Interviewer: The starting design is a helical minibinder of 91 residues: MELEEANREFRRLIEEGERMSYRELRRRARAFLREARRSKDPEVRANYRILKKALRLGRRNPWLRRERRKGKPDGAVFIYWFYHGLREALQ

Its target is a precorrin methylase-like protein from Nostocales: MQQVFWVGIGCKRGTSRQLIDWAIEEAFRENQLFQSAIAGVATINTKASEVGLIELCHLRNFPLKTFSGQILRSVCVPNPATITDHKVGTPSVAEAAAILAATQASLLTASPFGSTEALGVRLLVPKQIFQLQGQPGAVTLAVAQASNIMSITKIN

Folding the sequences together gives this model.
Amino acid sequence: MQQVFWVGIGCKRGTSRQLIDWAIEEAFRENQLFQSAIAGVATINTKASEVGLIELCHLRNFPLKTFSGQILRSVCVPNPATITDHKVGTPSVAEAAAILAATQASLLTASPFGSTEALGVRLLVPKQIFQLQGQPGAVTLAVAQASNIMSITKIN
Amino acid sequence: MELEEANREFRRLIEEGERMSYRELRRRARAFLREARRSKDPEVRANYRILKKALRLGRRNPWLRRERRKGKPDGAVFIYWFYHGLREALQ
């Protein structure tokens, strides 16, 4: 199965690996997405040292990508309307991280000197917050992928 | 520069670029495109024009100009706005 989903994750300090794992399972089940297609996890650089997140990524063999708060604040929802549209849809940290990771992945799977079939990033799962009653911690989660691009017709 | 080498270098710039400054990645991207322009491979030369247009369109984006005024953005900002320029160039 092709790995196309980037999971953007924010979590409270000390959130367990088990809660993060559960959040991913619930989000993918609710949205009818296959976990086997997860390409990796993305987050803000201040969360790169969270033990639960590191454990999850090691156990499930997920790459972990991190981004500065500065770049995350500059991200727009995929397919902004026009170049003058600068206020529509400010994404959360989880959403922005997922979008950026999917953007890099889309460019890496593109062959710009041959074929550009896979350009496009979609936010498939907008921000969701996952908590369990009686348990400490919370997970903010979003899912992005490279979306299908309409077929590019060869041009003379 | 042949087609396979051009695609490898493009991927290398994307993979390494998130750890570069915006300015350094832009410099490397422009150097790469100069080599692509001079390629004997006609497919590399044809795609050079698309990628050059993508750089131009991404650079003109108002959000990128605002980010540059806020500080010295990293290569991830360059990649993000190059991606948007590329999508526009392919339309």
């Amino acid at each position: 199965m092709q790995q196309v989903f980037w999971v953007g994750i924010g979590c409270k300090r000390g959130t367990s690996r088990q809660l993060i794992d559960w959040a991913i399972e619930e989000a993918f089940r609710e949205n009818q997405l296959f976990q086997s297609a997860i390409a990796g996890v993305a987050t803000i650089n201040t969360k790169a040292s969270e033990v639960g997140l590191i454990e999850l990524c090691h156990l499930r063999n997920f790459p972990l990508k991190t981004f500065s708060g500065q770049i995350l604040r500059s991200v727009c929802v995929p397919n902004p309307a026009t170049i003058t549209d600068h206020k529509v849809g400010t994404p959360s940290v989880a959403e922005a991280a997922a979008i950026l990771a999917a953007t890099q992945a889309s460019l890496l799977t593109a062959s710009p000197f041959g074929s550009t079939e896979a350009l496009g990033v979609r936010l498939l799962v907008p921000k969701q917050i996952f908590q369990l009653q009686g348990q400490p911690g919370a997970v903010t989660l979003a899912v992005a992928q490279a979306s299908n691009i309409m077929s590019i017709t060869k041009i003379n | 520069m042949e087609l396979e080498e051009a695609n490898r270098e493009f991927r290398r710039l994307i993979e390494e670029g998130e750890r570069m400054s915006y300015r350094e990645l832009r410099r490397r991207a422009r150097a790469f495109l100069r080599e692509a322009r001079r390629s004997k491979d006609p497919e590399v030369r044809a795609n050079y024009r698309i990628l050059k247009k993508a750089l131009r369109l991404g650079r003109r984006n108002p959000w990128l100009r605002r980010e540059r005024r806020k500080g010295k953005p990293d290569g991830a900002v360059f990649i993000y706005w190059f991606y948007h320029g590329l999508r526009e160039a392919l339309q």

How does the binder sit?

Designer: Its first three helices gather around target Pro112 and Phe113, with helix 1 also covering target Leu107 and Leu108. Helix 5 lies across a largely nonpolar surface that includes target Ile71, Leu100 and Leu119. All structures and binding effects here are computational predictions, not experimental measurements.

Interviewer: What happens to binding when the binder carries p.His84Arg?

Designer: It is predicted to stay about level. Binder His84, in helix 5, rests against target Pro80, whereas arginine only grazes target Cys76. The proline contact therefore seems dispensable. The starting design remains the incumbent, the best so far.

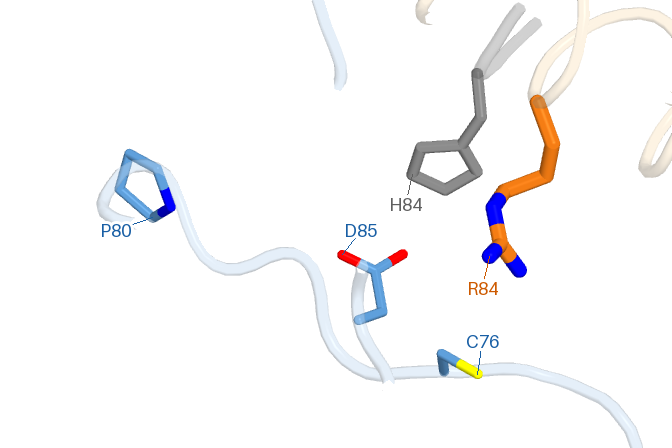
The p.His84Arg change, with the old side chain gray, the new one orange, and target Cys76, Pro80 and Asp85 blue. Here and below, any dashes link polar atoms that lie close in one sampled model; a bond that most other predictions lack is treated as absent in the text.

Interviewer: Is p.Tyr83Leu good or bad news for binding?

Designer: Very bad news, by prediction, so it is dropped. Binder Tyr83, also in helix 5, nestles among target Thr103, Leu107, Leu119, Gly120 and Val121, and hydrogen bonds to that valine's backbone. The variant cannot be placed reliably, perhaps because leucine has neither the ring nor the hydroxyl.

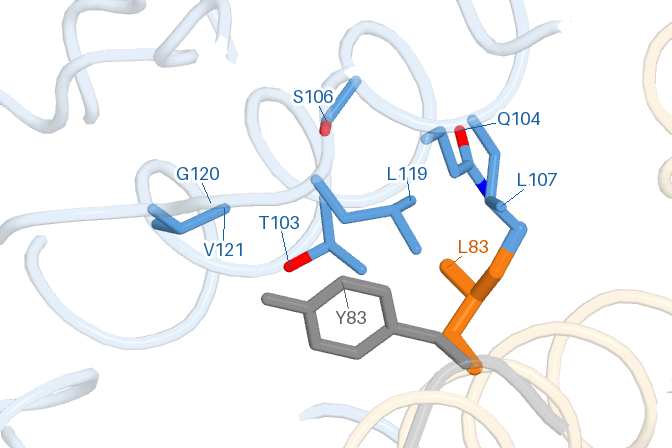
The p.Tyr83Leu change among target Thr103, Leu107, Leu119, Gly120 and Val121.

Interviewer: How would binding shift with p.Tyr80Asp?

Designer: It is expected to weaken greatly, and the incumbent stays. Binder Tyr80 extends from helix 5 onto target Val75 and Leu100. No dependable pose emerges with aspartate, but a short, charged side chain plausibly suits those greasy neighbours poorly.

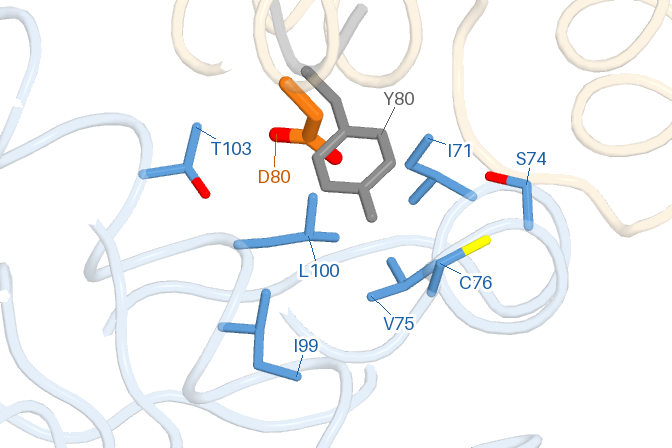
The p.Tyr80Asp variant laid onto the earlier design's pose, near target Ile71, Val75 and Leu100.

Interviewer: How does p.Asp74Tyr affect the thermodynamic favourability of binding?

Designer: Predicted favourability goes down, so aspartate stays. Binder Asp74 sits in a loop and only brushes target Ser68 and Ile71. The variant's placement is uncertain, and such light contacts do not explain the loss.

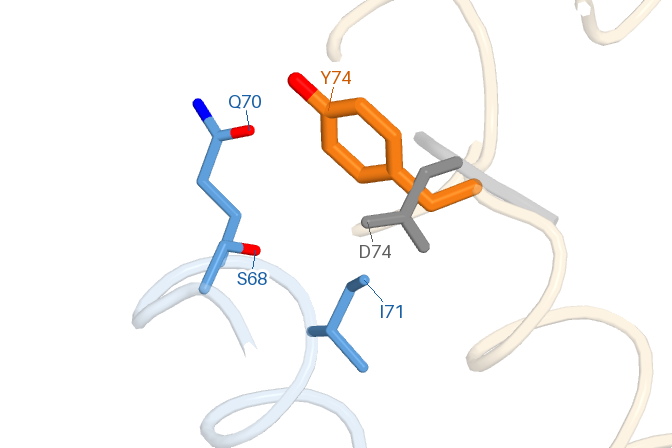
The p.Asp74Tyr change beside target Ser68, Gln70 and Ile71.

Interviewer: What happens with p.Glu18His?

Designer: Computed binding stays about level, and the incumbent holds. Binder Glu18, in the loop after helix 1, forms a salt bridge with target Lys65 and both touches and hydrogen bonds to target Gln104. Histidine merely skims that glutamine, and binder Asn7 loses its packing against target Ser111. The glutamate's polar bonds may add little overall, since forming them means giving up bonds to water.

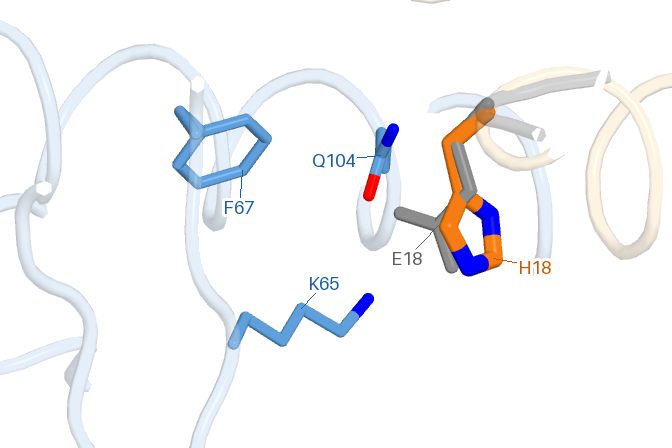
The p.Glu18His change with target Lys65, Phe67 and Gln104.

Interviewer: What is the news for p.Ile79Tyr?

Designer: The prediction is very bad, and the change is discarded. Binder Ile79, in helix 5, makes only glancing contact with target Gln104 and Leu107. The variant has no trustworthy pose. A bulky ring might crowd the interface or the binder's own fold, but the contacts cannot settle that.

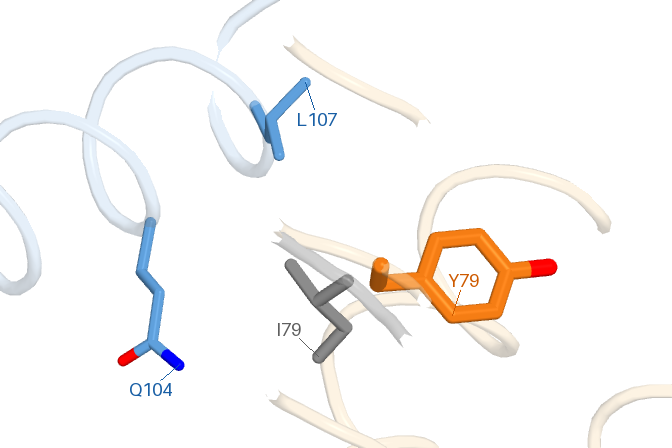
The p.Ile79Tyr change near target Gln104 and Leu107.

Interviewer: How would binding shift if the binder took on p.Tyr83Val?

Designer: It is predicted to weaken, so tyrosine stays. The variant's position is unresolved, but valine's side chain cannot hydrogen bond to target Val121 and is probably too short to span target Thr103, Leu107 and Leu119. As with leucine, being hydrophobic appears insufficient here.

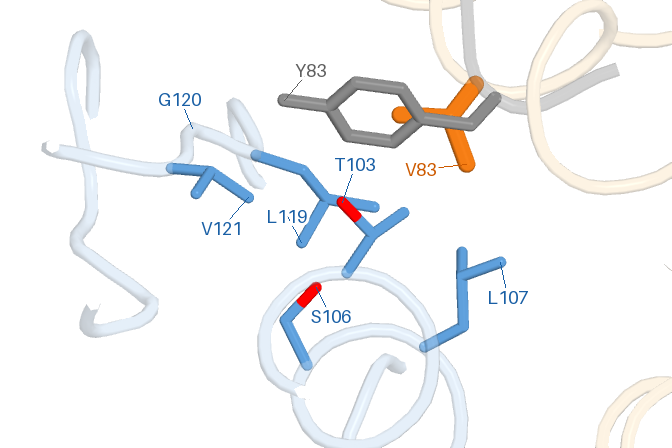
The p.Tyr83Val change among target Thr103, Leu107, Leu119 and Val121.

Interviewer: How is the favourability of binding affected by p.Leu3Ile?

Designer: As modelled, it is essentially unaffected, and the incumbent stands. Binder Leu3, in helix 1, leans on target Phe113, and isoleucine does likewise. Either nonpolar shape seems to serve.

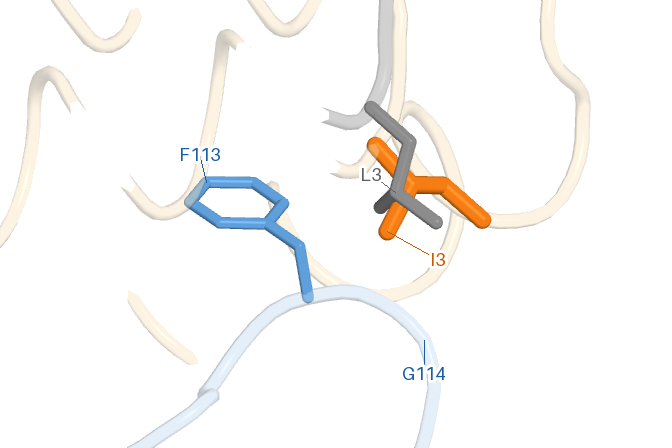
The p.Leu3Ile change beside target Phe113 and Gly114.

Interviewer: What happens when the binder carries p.Val77Phe?

Designer: Predicted binding improves greatly, and this variant becomes the incumbent. Binder Val77, in helix 5, contacts target Ile71. Phenylalanine keeps that contact and reaches target Ser74 too, suggesting that the broad ring covers this target helix better. Elsewhere, binder Asn7 trades packing against target Ser111 for a hydrogen bond to it.

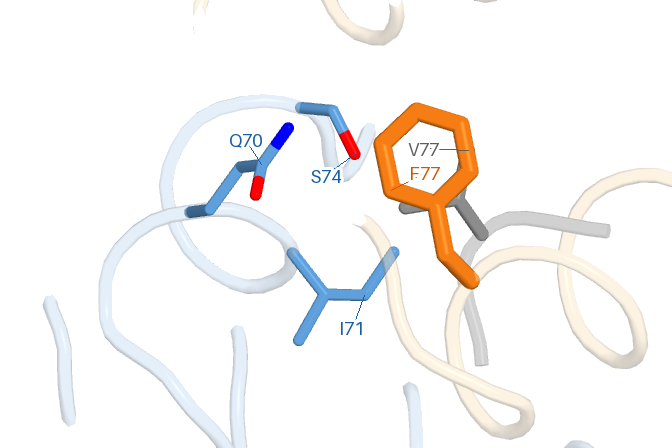
The p.Val77Phe change with target Gln70, Ile71 and Ser74.

Interviewer: Is p.Tyr80Leu good or bad news on that background?

Designer: Very bad news for predicted binding, so it is not kept. In the incumbent, binder Tyr80 meets target Ile71, Val75 and Leu100 and hydrogen bonds to the backbone of target Cys76. Leucine retains only target Val75 and Leu100. Binder Trp63 gains contact with target Cys76, but binder Phe10 loses target Leu107, and binder Asn7 and Glu67 lose hydrogen bonds. Taken with the aspartate result, this suggests the site needs tyrosine's reach, its hydroxyl or both.

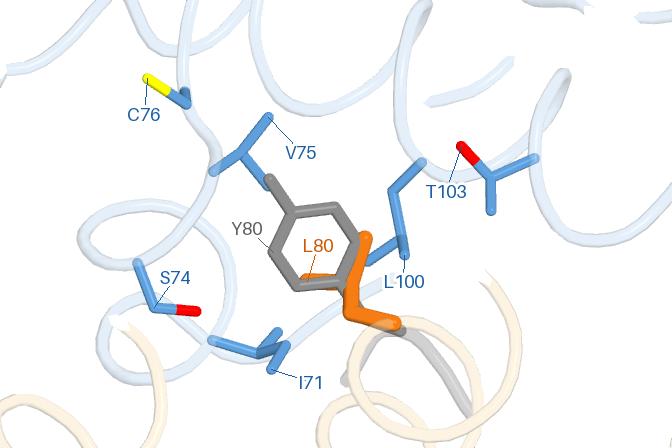
The p.Tyr80Leu change among target Ile71, Val75, Cys76 and Leu100.

Interviewer: How would binding shift with p.Leu3Glu?

Designer: It is expected to weaken sharply, so leucine remains. Binder Leu3 now lies against target Phe113 and Gly114, while the glutamate variant finds no convincing pose. Since isoleucine is tolerated, the likely trouble is a negative charge beside the target's aromatic ring.

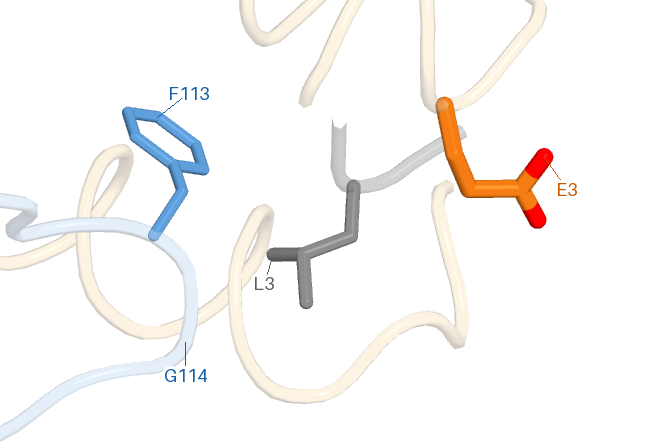
The p.Leu3Glu variant laid onto the earlier design's pose, beside target Phe113 and Gly114.

Interviewer: What does p.Phe10Ser do to the favourability of binding?

Designer: Computed favourability falls steeply, and the change is dropped. Binder Phe10, in helix 1, bridges target Leu107 and Pro112. The variant's arrangement is uncertain, but small, polar serine presumably leaves that nonpolar space unfilled.

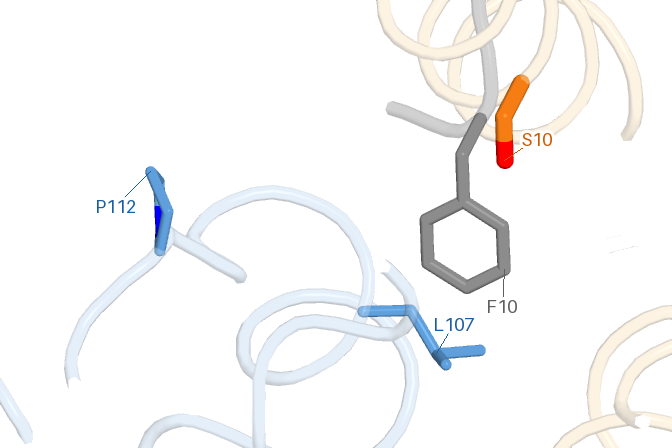
The p.Phe10Ser change with target Leu107 and Pro112.

Interviewer: What happens to binding with p.Trp63Tyr?

Designer: It is predicted to stay about level, so tryptophan remains. Binder Trp63, in helix 4, touches target Ser74, whereas tyrosine meets target Cys76 and Lys87. Binder Asn7 and Asn47 lose hydrogen bonds, and binder Phe10 parts from target Leu107. The gains may offset the losses, with either ring acceptable here.

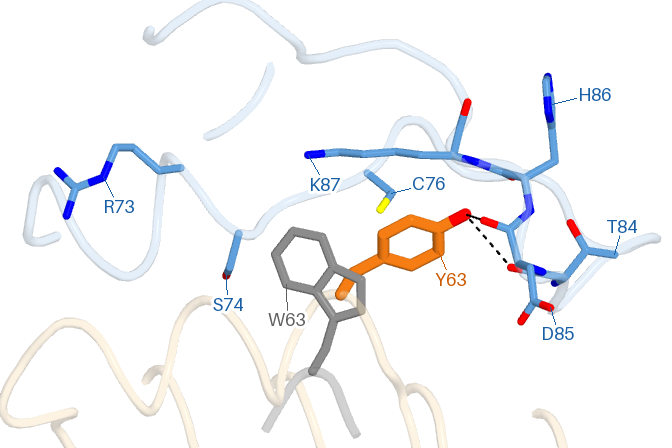
The p.Trp63Tyr change near target Ser74, Cys76, His86 and Lys87.

Interviewer: Is p.Glu18Leu good or bad news?

Designer: Good news for predicted binding, and it joins p.Val77Phe in the incumbent. Leucine gives up the salt bridge to target Lys65 and the hydrogen bond to target Gln104, and instead lies against target Phe67 and Gln104. The backbone of binder Ile14 now hydrogen bonds to that glutamine, and binder Ala76 gains contact with target Ile71. Histidine already suggests the salt bridge is expendable, and leucine plausibly adds useful cover for the target's ring.

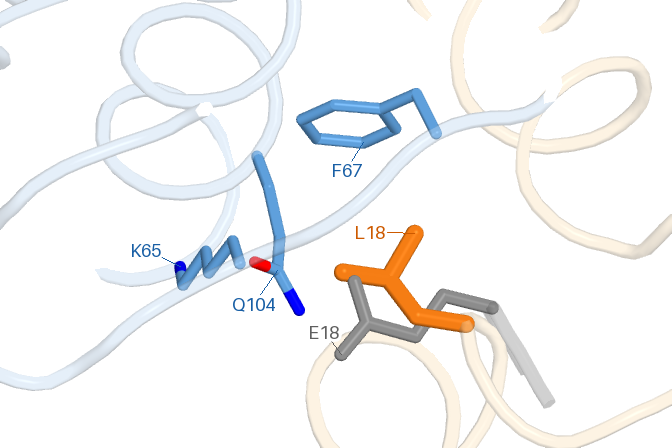
The p.Glu18Leu change with target Lys65, Phe67 and Gln104.

Interviewer: How would binding shift if the binder took on p.Phe77Val?

Designer: It is predicted to weaken greatly, so phenylalanine stays. Binder Phe77 now covers target Gln70 and Ile71, while valine reaches only the isoleucine. Binder Arg87 also loses packing against target Leu119, though binder Asn7 regains it against target Ser111. This reversal suggests the ring still matters with binder Leu18 present.

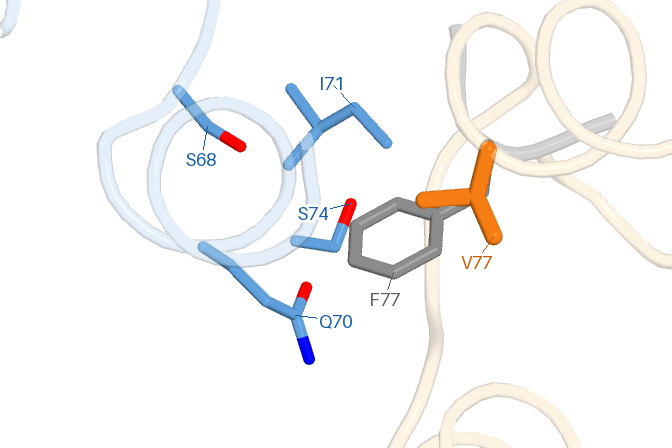
The p.Phe77Val change beside target Gln70, Ile71 and Ser74.

Interviewer: Which design is best overall?

Designer: The one carrying p.Glu18Leu and p.Val77Phe, which is predicted to bind far better than the start: MELEEANREFRRLIEEGLRMSYRELRRRARAFLREARRSKDPEVRANYRILKKALRLGRRNPWLRRERRKGKPDGAFFIYWFYHGLREALQ

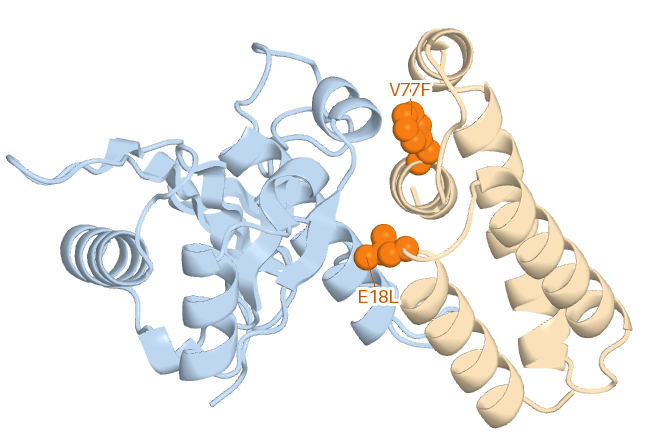
The whole final complex, with the target pale blue, the binder pale orange, and the side chains that differ from the start as orange spheres.

Interviewer: What does this target want from a binder?

Designer: The predictions favor aromatic side chains along helix 5: binder Phe77 over target Gln70 and Ile71, and binder Tyr80 and Tyr83, which pair broad packing with hydrogen bonds to the target backbone at Cys76 and Val121. They also favor nonpolar cover elsewhere: binder Phe10 across target Leu107 and Pro112, leucine or isoleucine at binder position 3 against target Phe113, and binder Leu18 against target Phe67.

Binder position 63 tolerates tyrosine and position 84 arginine, without predicted gain. The changes to avoid in the binder are smaller side chains at 10, 77, 80 and 83, negative charge at 3 and 80, and tyrosine at 74 and 79, where light contact with the target does not mean freedom to substitute.